The target is the RNA-binding protein Hfq from Microvirga.

Target sequence: MSAQSISTLQDTFLKHLRDNRGEVTIFLANGIRLQGQIKSFDNFTVQLVRGNGTQIVYKHAISAIHPVEPVELTDPASLG

Starting antibody Fv, with heavy (HC) and light (LC) chains each numbered sequentially: VH: EVTLKESGPALVKPTQTLTLTCTFSGFSLSTRRFSVGWIRQPPGKALEWLANIYSSDFKFYNPSLKNRLTISKDTSKNQVVLTMTNMDPVDTATYYCARDSEQAMDVWGQGTMVTVSS VL: DIQMTQSPSSLSASVGDRVTITCLASEDILNELAWYQQKPGKAPKLLIYAADKLQSGVPSRFSGSGSGTDYTLTISSLQPEDFATYYCQQHLSFPLTFGGGTKVEIK

The predicted pose of the binder on its target:
């Protein structure tokens, strides 16, 4: 396995979530849960927005990203 | 209108396993994203969070009780189930299920009183 | 784990009084705090979420404020139906944790 292979899979997933504008929950390694939409990301960070607020979340602190149910995706317009 | 109803035994003997079921009405667990929590309250005492389950099957447990708790879902029955092993009289409490909006427990069941005694 | 310290544990007040209940978190909870009202023999009822947002159907005499680690529930003019126990809860981080409660009693 390689770091580049893991990064490519992660980027594909993040692009999907960003482009669908669906609500996600980001679970951090320390037990924190953050809700919002993924607006953008780069190699090290994810920009999470909710309402008027924005957060920069460092990828190394993320343990999981929980999208809308895998069977169905929520219309981005329905997120608050 | 979304409602939750807890069901299970009112009386449990020490060392027995408690199984509680939370049934949803007005909200489909098979088609909707959700998080559902269990909270207990001993008579005259404060609320204590026990466990949460997500529609994705992610599960979180109170660390002081995690070896005793199992949370699961049966979405075809619109139910969430909590199992707690090795019951003791100190576990006597009202047990609530609640929907977790991730900003609060926004809908609560009425609660079910569980007494643990010989 | 985030500990929630609620004060006072009880208070006595008259109808019409302004009541203030405080909740301290052991670390910054980013305004992810809820307030609940519980009457004897009943389930808790959500009053405030996200520290300062009023739940639908809750009277406007209830308000929440605060940030960081310090949060406050205020009842601007206490009514007879407000005599109850109030709990705060942080919903930022598992394990989710509640304050110890504040019982508001008739003076």

All structures and binding effects described here are predictions, and none is an experimental measurement.

## Trial 1: HC 100 and LC 92

HC Asp100 to Tyr is paired with LC Leu92 to His. The aspartate forms a salt bridge with target Arg33, while the leucine lies against target Ile32 and shares a backbone hydrogen bond with target Arg33.

Computed binding goes down, and the starting design remains the running best. The variant cannot be placed reliably on the target. Losing the charge pair is a plausible cause, but the two mutations cannot be judged separately here.

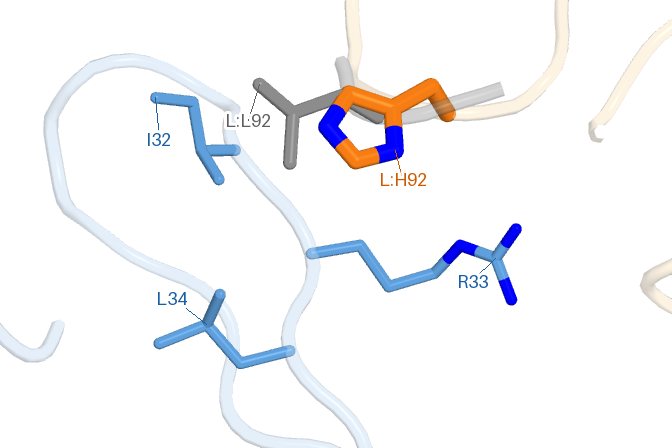
LC Leu92 to His near target Ile32, Arg33 and Leu34, with the old side chain gray, the new one orange and target residues blue. The close-ups each come from a single predicted structure, whose polar contacts are dashed; the text goes by what most predictions agree on, which may be fewer bonds.

## Trial 2: LC 93

LC Ser93 to Asn alters a CDR-L3 residue that rests against target Ile32. The result is a predicted loss, with no dependable structure of the complex. The larger amide may fit poorly between LC Leu92 and Phe94, which both hydrogen bond to the target's backbone.

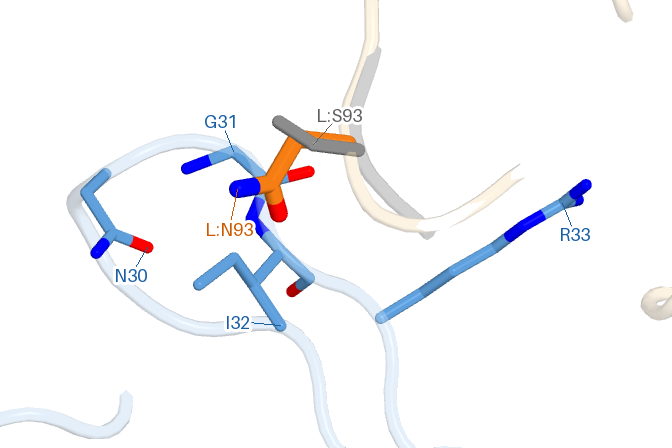
LC Ser93 to Asn, overlaid on the earlier pose, with target Asn30, Gly31, Ile32 and Arg33.

## Trial 3: HC 103

HC Gln103 to Phe replaces a CDR-H3 side chain that lies against target Arg50 and hydrogen bonds to it. The calculation disfavors the mutation and leaves the binding geometry uncertain. A phenyl ring cannot keep that hydrogen bond and, in these surroundings, apparently gains too little in return.

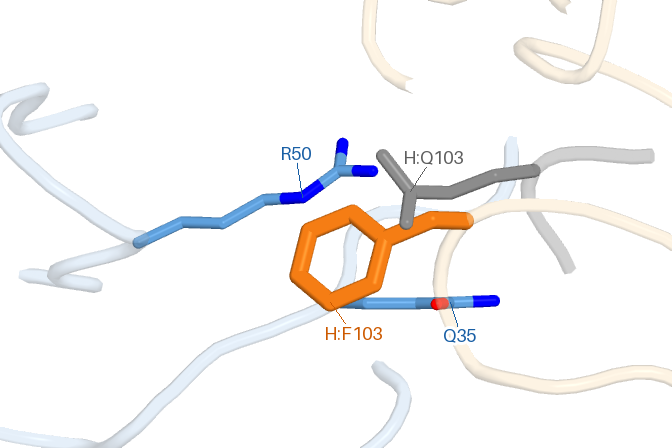
HC Gln103 to Phe beside target Gln35 and Arg50.

## Trial 4: HC 60 and HC 101

This trial combines HC Phe60 to Asn with HC Ser101 to Glu. The phenylalanine, in CDR-H2, packs against target Phe27, and the serine, in CDR-H3, only grazes target Gln35.

The pair is predicted to be damaging, and its contacts cannot be assigned. Trading an aromatic contact for a small polar group is a likely cost, although the added charge may also contribute.

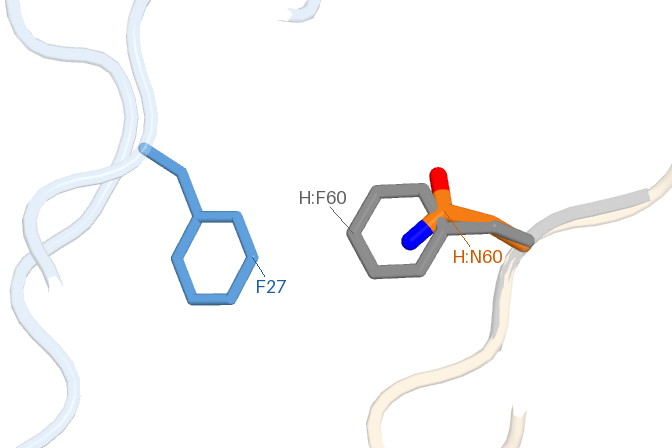
HC Phe60 to Asn, superimposed on the earlier pose, next to target Phe27.

## Trial 5: HC 33

HC Arg33 to Tyr changes a CDR-H1 residue that hydrogen bonds to target Thr25. Computed binding falls. No trustworthy arrangement emerges, but a rigid, neutral ring may be a poor substitute for the reach and charge of arginine, particularly with target Glu69 nearby.

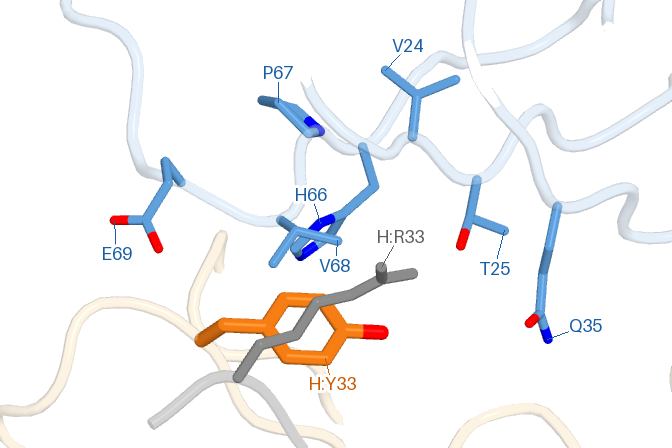
HC Arg33 to Tyr among target residues including Thr25, His66, Pro67 and Glu69.

## Trial 6: LC 92

LC Leu92 to Ile reshapes the side chain touching target Ile32, at a residue whose backbone pairs with that of target Arg33. This brings a predicted loss, and the variant's placement is unclear. Isoleucine is similarly hydrophobic but branches closer to the backbone, which could disturb either the packing or the hydrogen bond.

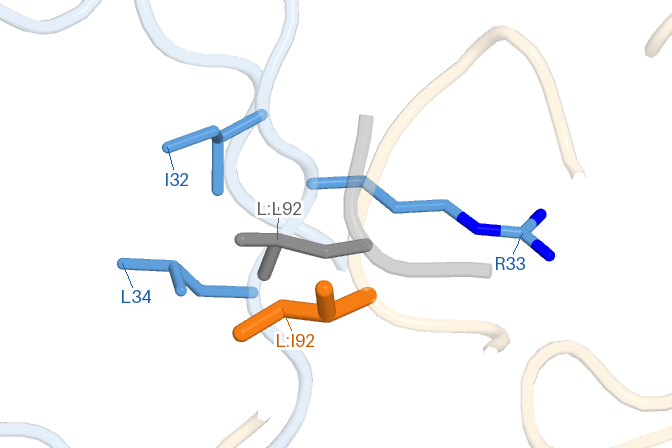
LC Leu92 to Ile alongside target Ile32, Arg33 and Leu34.

## Trial 7: HC 102

HC Glu102 to Ser shortens a CDR-H3 residue that hydrogen bonds to target Thr25 and lies across target Thr25, Arg33 and Gln35. The mutation is disfavored by the calculation. Its contacts are unresolved, though serine is probably too short to span the same surface.

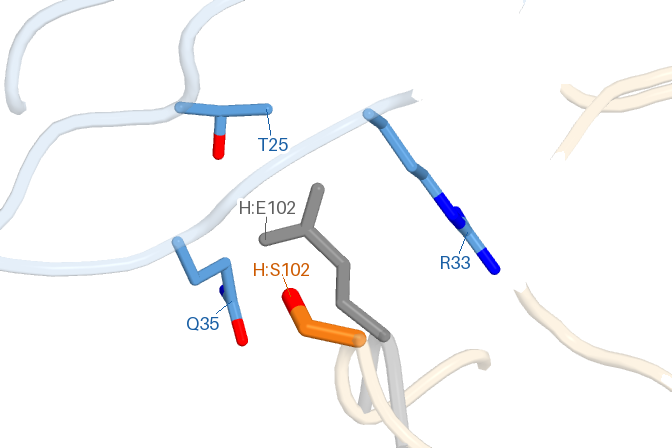
HC Glu102 to Ser, overlaid on the earlier pose, with target Thr25, Arg33 and Gln35.

## Trial 8: HC 102

HC Glu102 to Leu offers a nonpolar side chain of similar bulk where glutamate meets target Thr25, Arg33 and Gln35. Computed binding goes down, again without a reliable complex. Taken with the serine result, this suggests that neither polarity nor bulk alone replaces glutamate's combination of length, charge and hydrogen bonding.

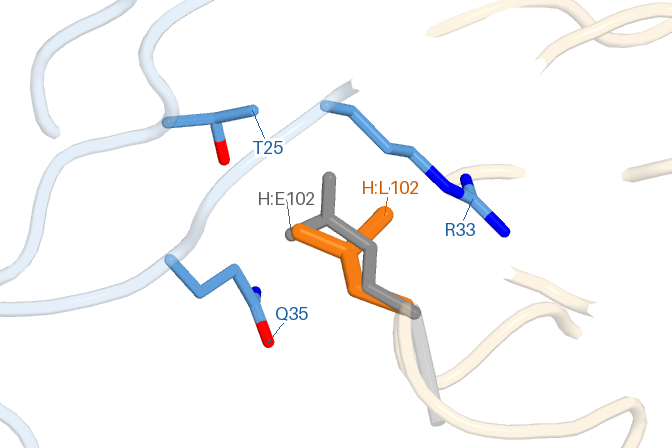
HC Glu102 to Leu, superimposed on the earlier pose, with target Thr25, Arg33 and Gln35.

## Trial 9: HC 58

HC Phe58 to Leu changes a CDR-H2 residue in contact with target Phe27 and Ala64. It is predicted to be advantageous, and the variant becomes the running best.

The leucine keeps the contact with target Phe27 and meets target His66 in place of Ala64. Elsewhere, HC Gln103 stops packing against target Arg50. A smaller hydrophobic group may settle more easily beside the target's two rings.

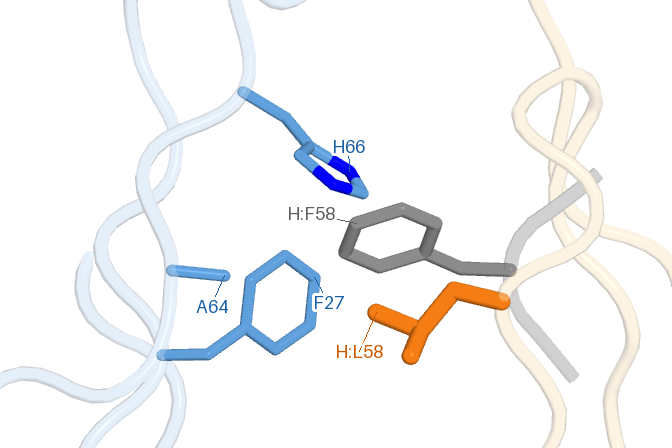
HC Phe58 to Leu near target Phe27, Ala64 and His66.

## Trial 10: HC 103

HC Gln103 to Phe is now made in the design carrying HC Leu58, where the glutamine only brushes target Gln35 and Arg50. The predicted loss is large, and the mutation is dropped. The variant has no well-defined position on the target. The glutamine's faint contacts do not explain so large a penalty, so the ring itself may be hard to accommodate in this setting.

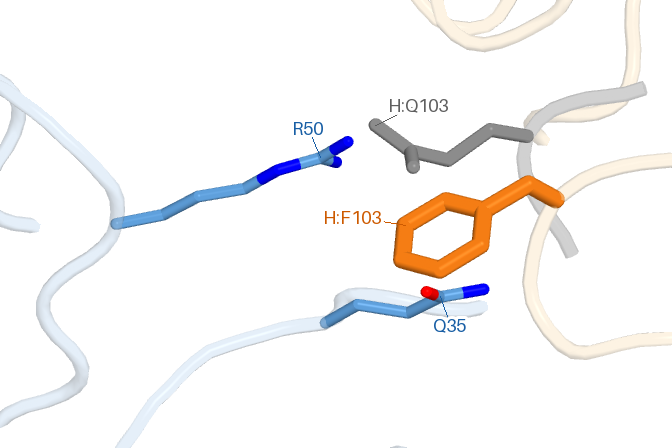
HC Gln103 to Phe with target Gln35 and Arg50.

## Trial 11: LC 91

LC His91 to Gly removes the side chain from a CDR-L3 residue whose backbone hydrogen bonds to target Arg33. Computed binding goes up, and LC Gly91 joins HC Leu58 in the running best.

The backbone bond survives. HC Glu102 loses its packing against target Arg33 and a backbone hydrogen bond to target Gln35, and LC Ser93 eases away from target Ile32. These losses do not account for the gain. Glycine may relieve crowding or let the loop adopt a less strained shape.

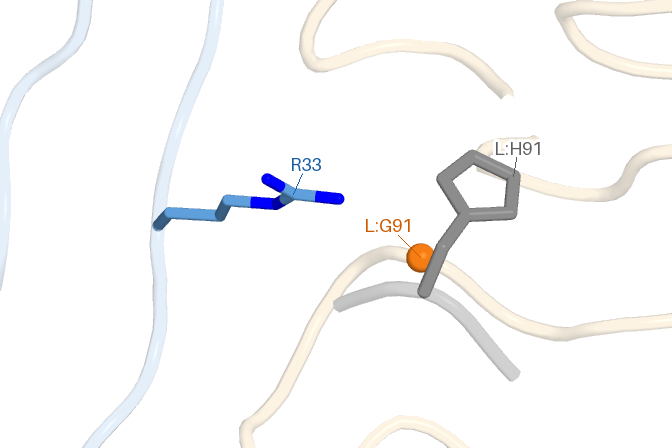
LC His91 to Gly beside target Arg33.

## Trial 12: HC 100

HC Asp100 to Ile puts a hydrophobic group in place of the CDR-H3 carboxylate that pairs with target Arg33. It is predicted to be severely damaging and is not kept. No credible complex is obtained, but the arginine would presumably be left in the interface without its countercharge. That reading also fits trial 1, where tyrosine replaces this aspartate.

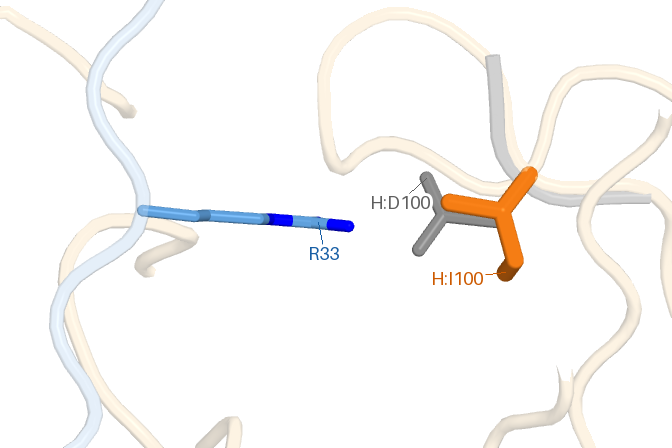
HC Asp100 to Ile, overlaid on the earlier pose, facing target Arg33.

## Trial 13: HC 103 and LC 30

HC Gln103 to Phe is combined with LC Leu30 to Gln. In the running best, HC Gln103 hardly reaches target Arg50, and LC Leu30, in CDR-L1, makes only glancing contact with target Leu34, Arg50 and Gln55.

The pair gives a large predicted gain, and both mutations enter the running best.

HC Phe103 lies across target Thr25, Arg33, Leu34 and Gln35, while LC Gln30 hydrogen bonds to target Gln55. LC Glu32 gains packing and a hydrogen bond with target Gln35. HC Glu102 recovers its backbone bond to that same glutamine but gives up its contacts with target Thr25.

The ring probably helps by covering the target's strands, and the new amide by supplying a polar partner. Yet the same phenylalanine is disfavored in trials 3 and 10, so its fit seems to depend on LC Gly91, LC Gln30 or both. Room opened by the glycine is one possibility. No variant isolates either new mutation in this background, so the gain belongs to the pair.

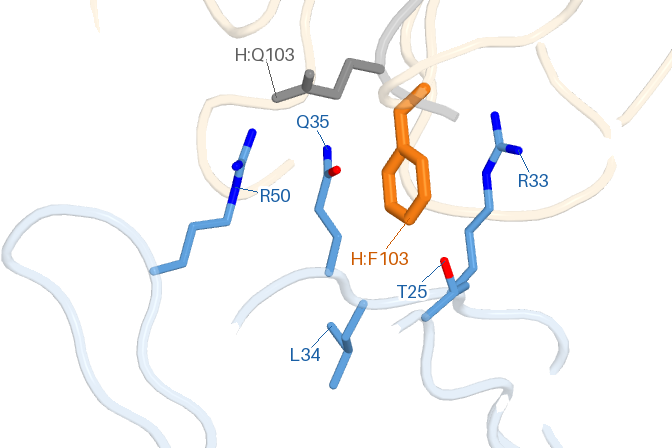
HC Gln103 to Phe with target Thr25, Arg33, Leu34, Gln35 and Arg50.

## Trial 14: LC 93

LC Ser93 to Gly trims a residue that now only skims target Gly31 and Ile32. The mutation is predicted to be tolerated, with essentially no change, and the running best keeps serine. Glycine makes the same light contacts. The hydroxyl seems to contribute little, and the earlier asparagine result suggests that small size matters more.

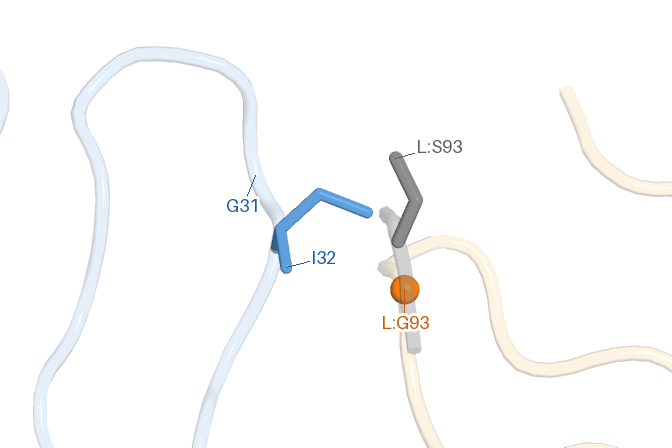
LC Ser93 to Gly next to target Gly31 and Ile32.

## Trial 15: LC 96

LC Leu96 to Trp enlarges a CDR-L3 side chain that sits against target Arg33. Computed binding drops sharply, so leucine stays. The variant's contacts are too uncertain to read. Several residues from both chains already surround that arginine, and an indole probably overfills the space.

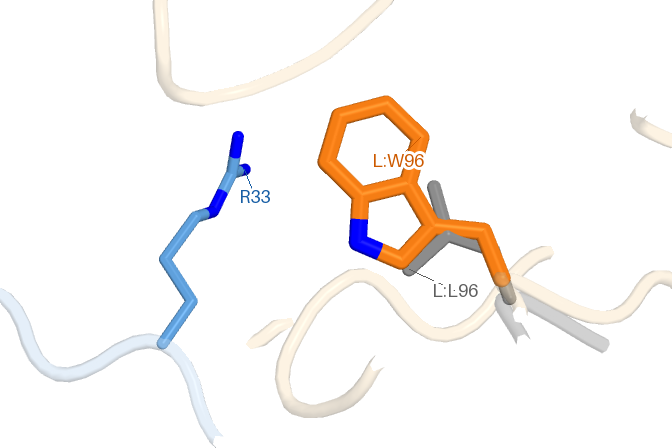
LC Leu96 to Trp beside target Arg33.

## Trial 16: HC 54

HC Tyr54 to Met replaces a CDR-H2 residue that packs against target Phe27 and His66 and hydrogen bonds to target Arg33. The calculation disfavors it, leaving the running best unchanged.

Methionine still touches both rings but lacks the hydrogen bond. Packing is also lost between LC Leu96 and target Arg33, and between LC Glu32 and target Gln35. The tyrosine hydroxyl may help hold the arginine in position for its other partners.

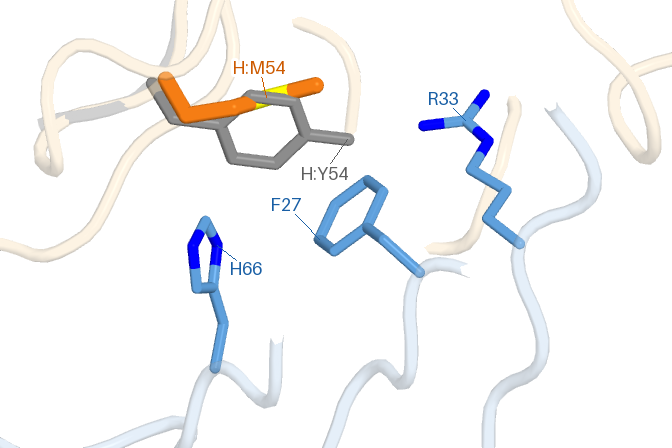
HC Tyr54 to Met with target Phe27, Arg33 and His66.

## The overall best design

The design from trial 13 is the overall best, with computed binding far above that of the start and a confidently modelled interface. It carries HC Phe58 to Leu, HC Gln103 to Phe, LC Leu30 to Gln and LC His91 to Gly.

Final sequence: VH: EVTLKESGPALVKPTQTLTLTCTFSGFSLSTRRFSVGWIRQPPGKALEWLANIYSSDLKFYNPSLKNRLTISKDTSKNQVVLTMTNMDPVDTATYYCARDSEFAMDVWGQGTMVTVSS VL: DIQMTQSPSSLSASVGDRVTITCLASEDIQNELAWYQQKPGKAPKLLIYAADKLQSGVPSRFSGSGSGTDYTLTISSLQPEDFATYYCQQGLSFPLTFGGGTKVEIK

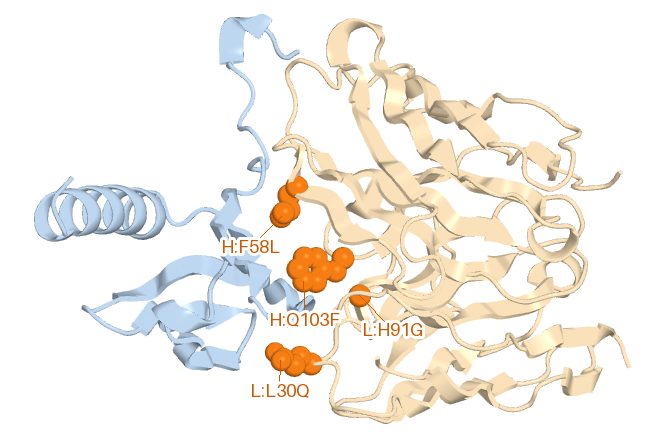
The whole final complex, with the target pale blue, the binder pale orange and side chains that differ from the start as orange spheres.

## What this target wants from a binder

The predictions favor a binder built around target Arg33. HC Asp100 supplies a countercharge, HC Tyr54 a hydrogen bond, and LC Phe94 and Leu96 nonpolar packing. The backbones of LC Gly91, Leu92 and Phe94 hydrogen bond to the stretch from target Gly31 to Arg33. In this loop, the calculation prefers glycine to histidine at LC 91, leucine to isoleucine at LC 92, and a small residue at LC 93.

Target Phe27 and His66 form a second patch, suited to hydrophobic CDR-H2 side chains: tyrosine at HC 54, leucine at HC 58 and probably an aromatic at HC 60. HC Ser56 adds a hydrogen bond to target His66. Nearby, HC Arg32 forms a salt bridge with target Glu69, and HC Arg33 rests against target Pro67 and Glu69.

Around target Gln35, Arg50 and Gln55, the favored arrangement combines polar partners from LC Gln30, LC Glu32 and the HC Glu102 backbone with a ring at HC 103. That phenylalanine is favored only in the company of LC Gly91 and Gln30, so the three are best kept together.

The predictions argue most strongly against removing the acid at HC 100, placing tryptophan at LC 96, or introducing HC Phe103 alone. They also disfavor methionine at HC 54 and, at least in the starting design, tyrosine at HC 33, serine or leucine at HC 102, and asparagine at LC 93.